Biochemist: The target is an FAD-binding FR-type domain-containing protein from Bacteria candidate phyla: MKLIAKVESIKLVADNTFEAAFYIDGFNFKAGQYVTVTLPNLKNLETREQFRDFSVVSSPNELPLLRIVMRKSETAFRQELFGMKNGEEIVLEGPAGIFTLPNDFERSIVFIAGGVGISPFLSMMKFITDNKMPYSITLAYFNRSIGSSAYLPELDTILENNPRLRVIKILGLLEEKYIVPLINQNPLWYIAGPPGMVKAGREILTKLGIIDNDIKTEEFSGY

The starting minibinder is: MNIDFRVSKDAAGVATLQVDLLDSGQTLIVEPKPNDDPNNEPEAQAFLELAETLDDPEDKAVARAYAAAILGQNESEEEFDELAEEILLS

Structural biologist: Every structure and outcome here is a computed prediction, with no assay behind it.

Biochemist: The first step is E31→M/V62→E. Binder E31 forms a salt bridge with target K169 near the like-charged D156, and binder V62 rests on target K177 and Y178. True or false: these mutations weaken binding.

Structural biologist: True, predicted binding is far weaker, and no reliable complex emerges. Losing the salt bridge or putting a charge at a packing position could be responsible. The starting design remains the parent, on which the next step builds.

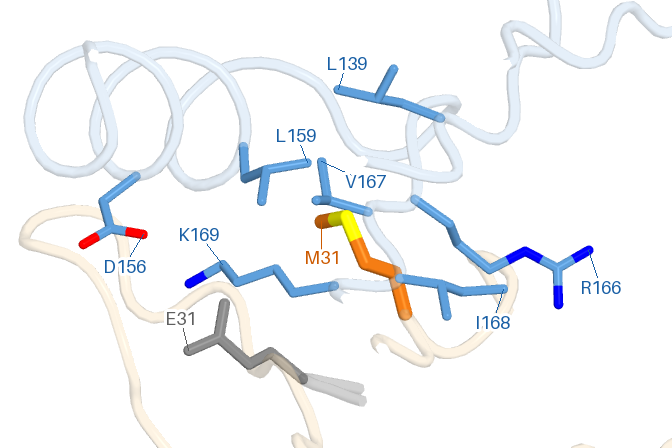
E31→M overlaid on the parent's pose near target D156 and K169, with the old side chain gray, the new one orange and target residues blue. Only one of the repeated predictions is pictured each time, with dashes for its possible hydrogen bonds; a bond that most other predictions lack is treated as absent in the text.

Biochemist: Binder Q26 touches target G172 and hydrogen-bonds to E175, Y178 and the L173 backbone. Binder L28 grazes target I168, K169 and I170. Would Q26→N/L28→K bind more weakly than the parent, or more strongly?

Structural biologist: Much more weakly, by prediction, and the binder cannot be placed with confidence. Asparagine may be too short for glutamine's bonds, and lysine may sit poorly beside the target's isoleucines.

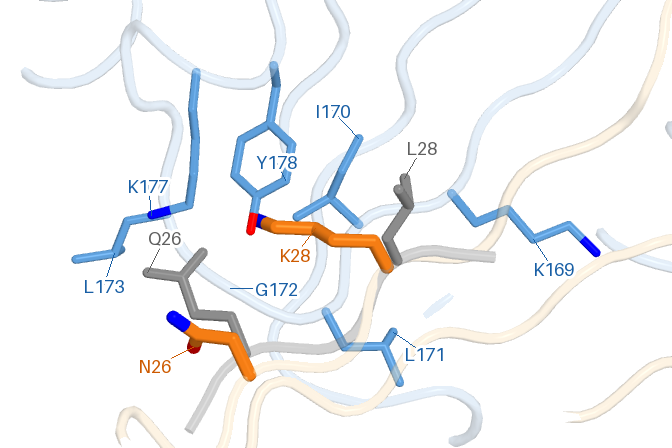
Q26→N/L28→K overlaid on the parent's pose near target I170, G172 and Y178.

Biochemist: True or false: Q26→F/V62→L, changing two binder residues that meet target Y178, strengthens binding.

Structural biologist: False; modelled binding gets far weaker, again without a trustworthy pose. Two bulkier side chains might crowd the surface around target Y178.

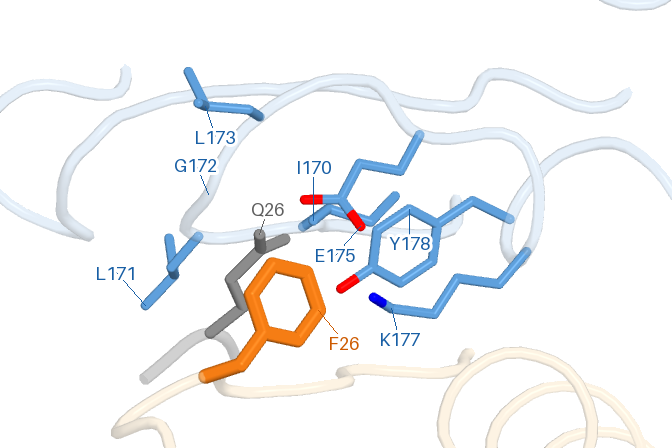
Q26→F overlaid on the parent's pose near target G172, E175 and Y178.

Biochemist: Binder E31 still sits by target K169 and D156, while E75, in a binder loop, has no lasting target contact. What happens with E31→Q/E75→L?

Structural biologist: Predicted binding improves, and this becomes the parent. Q31 only brushes target D156, L159 and K169, and L75 makes no consistent contact. A neutral amide plausibly relieves repulsion from D156 while staying polar, though neither mutation is tested alone.

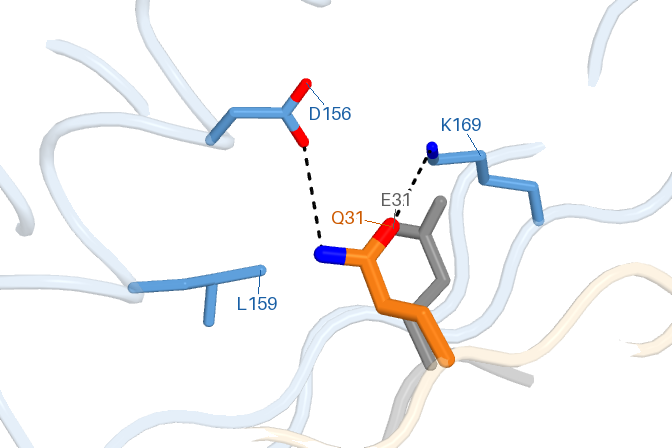
E31→Q with target D156, L159 and K169.

Biochemist: Binder Q26 has its hydrogen bonds to target L173, E175 and Y178, and P32, further along that binder strand, has no regular partner. Does Q26→T/P32→M weaken or strengthen binding?

Structural biologist: It strengthens computed binding, and both mutations carry forward. T26 gives up those bonds and skims the surface, while M32 lies against target R166. Binder A12 and V14 gain contact with target E160 and L159, respectively. Replacing proline may let the strand settle better, but threonine could contribute too.

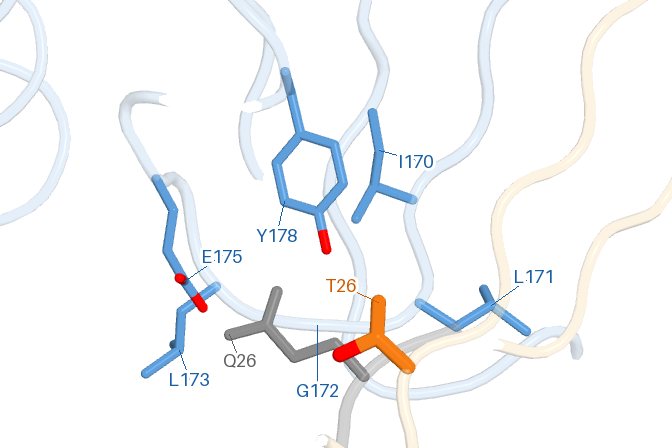
Q26→T with target G172, L173, E175 and Y178.

Biochemist: Binder T27 touches target L171 and pairs with its backbone, and binder E58 forms a salt bridge with target K177. Is T27→S/E58→D expected to keep, gain or lose binding?

Structural biologist: It is expected to keep it, so the parent stays. S27 retains both interactions, presumably because they need no threonine methyl. The shorter D58 touches K177 without the salt bridge.

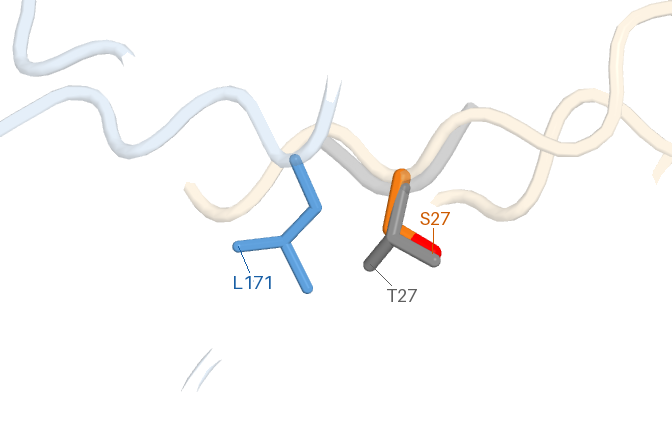
T27→S with target L171.

Biochemist: True or false: T27→S/E58→A, at those same contacts with target L171 and K177, makes a weaker binder.

Structural biologist: False; predicted binding barely shifts, and the parent stands. S27 again pairs with L171, and A58 touches K177. Since alanine has no charge, that salt bridge looks dispensable, as solvent-exposed ones often are.

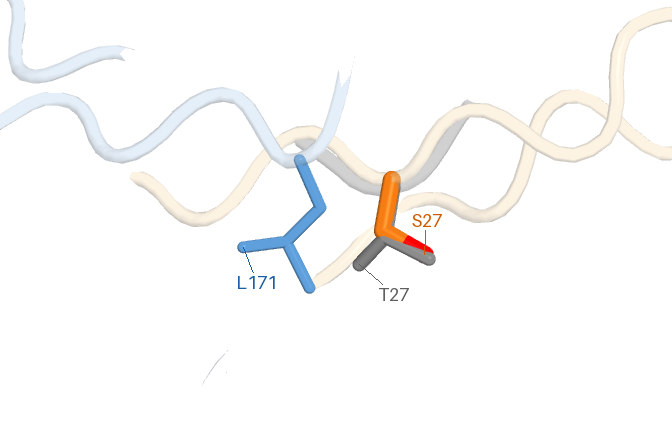
T27→S beside target L171.

Biochemist: Binder I29 lies against target K169 and pairs with its backbone. F47, in the binder's first helix, rests on target P181. Would I29→V/F47→L bind more weakly or more strongly?

Structural biologist: Far more weakly, the prediction says. V29 keeps the backbone pairing but loses the packing. L47 still meets P181, but binder L50 loses target V180. Trimming both side chains may loosen the strand and helix together.

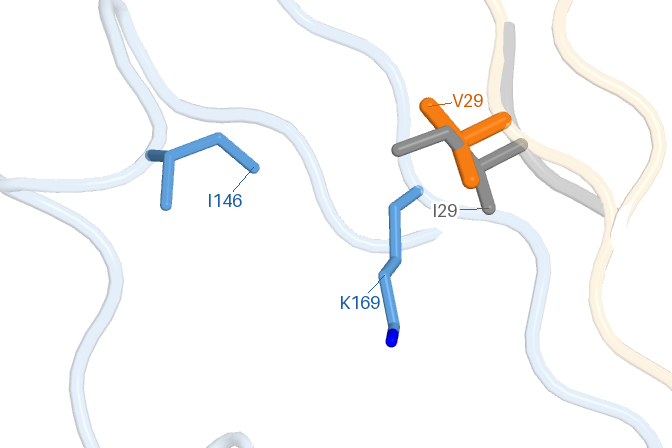
I29→V with target I146 and K169.

Biochemist: Binder F47 and L50 share target P181, and L50 also covers target V180. True or false: F47→V/L50→W strengthens binding.

Structural biologist: False; modelled binding is essentially unchanged, and neither mutation is kept. V47 hardly reaches target P181 and N184, while W50 covers V180 and P181. The large tryptophan may make up for the small valine on this hydrophobic patch.

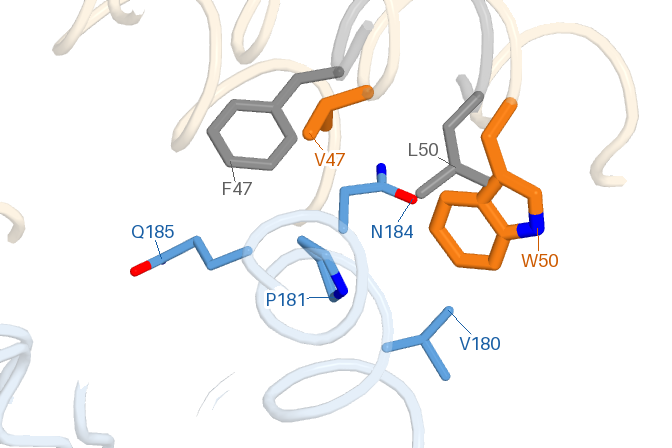
F47→V/L50→W with target V180, P181, N184 and Q185.

Biochemist: V14, in the binder's second strand, contacts target L159 and E160. A63, in its second helix, just reaches target P181. What happens with V14→M/A63→Y?

Structural biologist: Predicted binding falls sharply. M14 meets target D156 and L159, and Y63 presses on P181. Binder L50 loses target V180 and P181, and binder N35 loses its hydrogen bond to target P163. The added bulk may prop the surfaces apart.

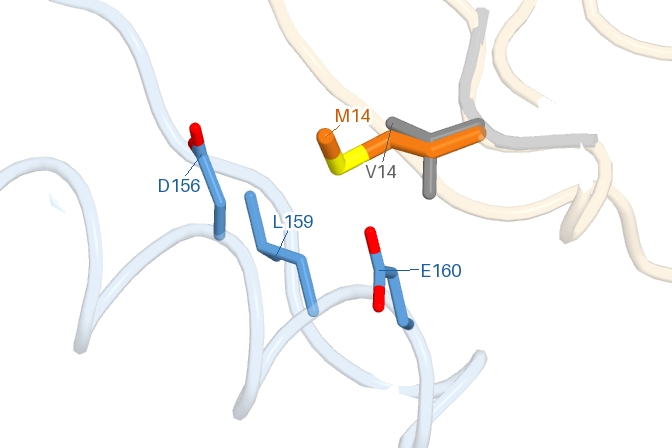
V14→M with target D156, L159 and E160.

Biochemist: Binder L28 lightly touches target I168 through I170 and Y178. Binder E43 forms a salt bridge with target R166 and a hydrogen bond with Q185. Does L28→K/E43→L weaken or strengthen binding?

Structural biologist: It greatly weakens computed binding, leaving no dependable pose. Leucine cannot make glutamate's polar bonds. However, both variants containing L28→K fare badly, so the lysine is also suspect.

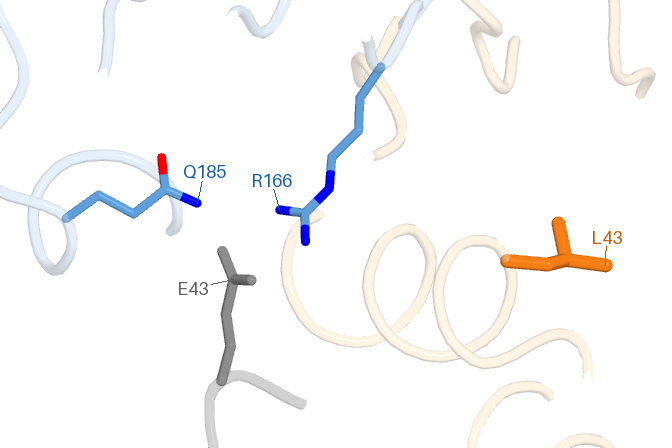
E43→L overlaid on the parent's pose near target R166 and Q185.

Biochemist: Binder M32 leans on target R166, and binder F47 on target P181. Should M32→P/F47→L keep, gain or lose binding?

Structural biologist: It is predicted to lose some binding. L47 still touches P181, but the restored proline lets go of R166, and binder A12 and V14 lose the contacts gained with Q26→T/P32→M. That suggests methionine helps seat this region, although F47→L now appears in two losing variants as well.

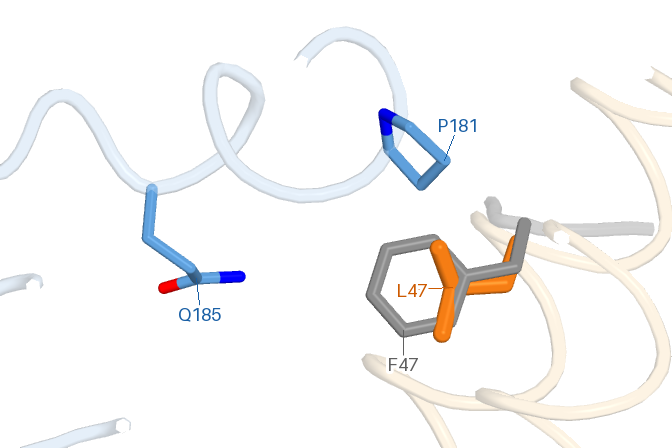
F47→L with target P181 and Q185.

Biochemist: N35, in a binder loop, hydrogen-bonds to the backbone of target P163, while binder E43 holds target R166 and Q185. True or false: N35→L/E43→D makes a weaker binder.

Structural biologist: True, a far weaker one by prediction. L35 has no stable contact, and D43 keeps the Q185 bond but misses R166. Binder K33 also loses target E160. The likely cost is shedding these neighboring polar links with nothing to replace them.

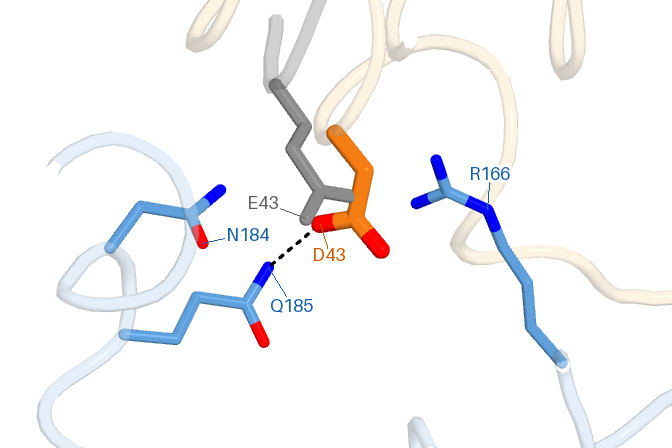
E43→D with target R166, N184 and Q185.

Biochemist: A12, in a binder loop, touches target E160, and binder E58 pairs with target K177. Would A12→L/E58→N bind more weakly or more strongly?

Structural biologist: Probably neither; the predictions are roughly equal, so the parent stays. L12 and N58 touch the same partners. Extra hydrophobic bulk seems to add little beside a glutamate, and the K177 salt bridge again looks optional.

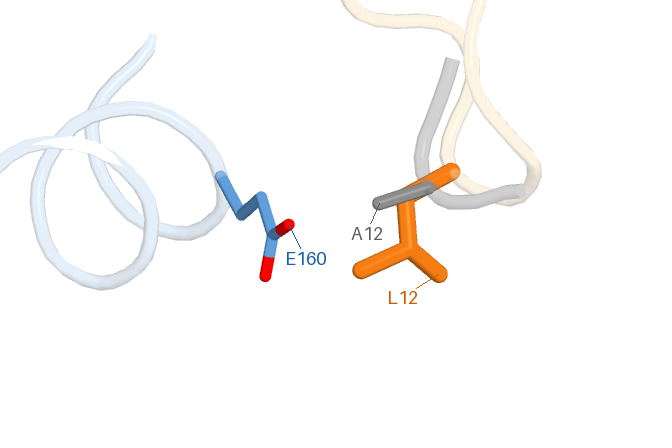
A12→L with target E160.

Biochemist: Binder I29 runs alongside target K169, and binder D59 rests against target K177. True or false: I29→W/D59→E strengthens binding.

Structural biologist: False; computed binding is about level, and the parent is retained. W29 keeps the backbone pairing and spreads over target I146, K169 and L171. E59 still touches K177 but approaches target E176, so repulsion might offset the extra packing.

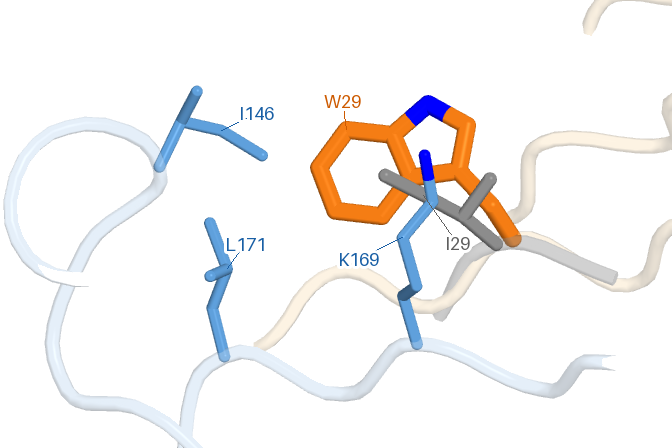
I29→W with target I146, K169 and L171.

Biochemist: Q73 and L89, in the binder's second and third helices, have no persistent target contact. What happens with Q73→A/L89→F?

Structural biologist: Predicted binding improves, making this the parent. Neither new residue engages the target, so the contacts don't explain the gain. An effect on the binder's own fold is possible.

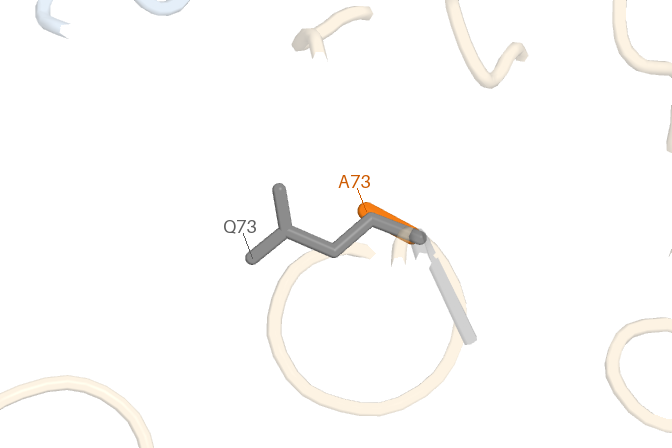
Q73→A, with no target residue close enough to draw.

Biochemist: Binder L50 covers target V180 and P181, and binder I70 touches target R166. Does L50→F/I70→Y weaken or strengthen binding?

Structural biologist: Neither; modelled binding is steady, and the parent stays. F50 covers the same patch, and Y70 hydrogen-bonds to target R166 and Q185. The salt bridge to R166 passes from binder E43 to D37, and binder N35 trades its hydrogen bond to target P163 for packing. This looks like an even exchange of polar contacts.

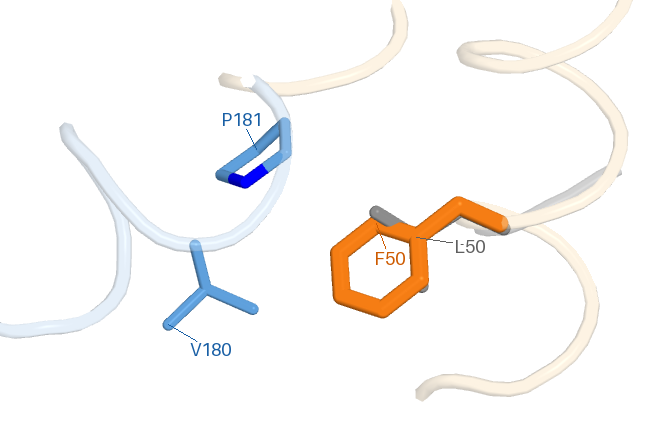
L50→F with target V180 and P181.

Biochemist: Which design is best overall?

Structural biologist: The one carrying Q26→T/E31→Q/P32→M/Q73→A/E75→L/L89→F. It has a confidently modelled interface and is predicted to bind far better than the start: MNIDFRVSKDAAGVATLQVDLLDSGTTLIVQMKPNDDPNNEPEAQAFLELAETLDDPEDKAVARAYAAAILGANLSEEEFDELAEEILFS

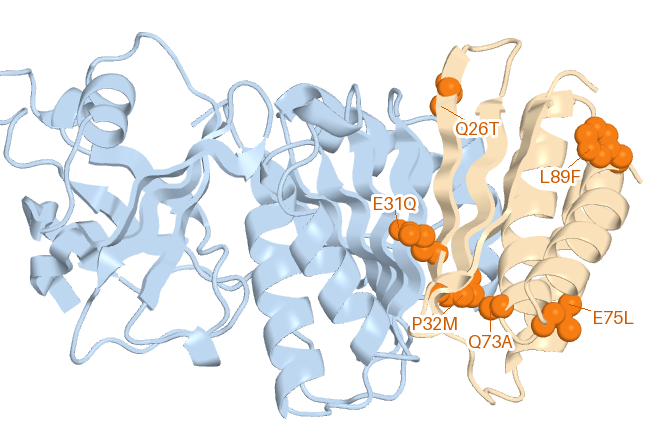
The final complex, with the target pale blue, the binder pale orange and side chains that differ from the start as orange spheres.

Biochemist: What does this target want from a binder?

Structural biologist: The predictions favor a strand that pairs backbone to backbone with the target's, through binder positions 27, 29 and 31 against target L171, K169 and V167. Threonine or serine serves at 27, and isoleucine or tryptophan at 29. The best design has a small threonine at 26, neutral glutamine at 31 near target D156, and methionine at 32 against target R166.

They also favor hydrophobic cover on the target helix from K177 to L182, supplied by binder F47, L50, V62 and Y66, with room for an aromatic at 50. Target R166 and Q185 seem to need polar partners, such as binder E43, while binder A12, V14, K33 and N35 hold the target's L159 to P163 stretch. A charge at binder 58 is optional.

The predictions argue against lysine at binder 28, proline at 32, shrinking 29 and 47 together, enlarging 14 and 63 together, and removing polar contacts at 35 and 43 without replacement. Variants with asparagine or phenylalanine at 26, or glutamate or leucine at 62, also fare badly. Because the mutations all come in pairs, each single-position preference remains an inference.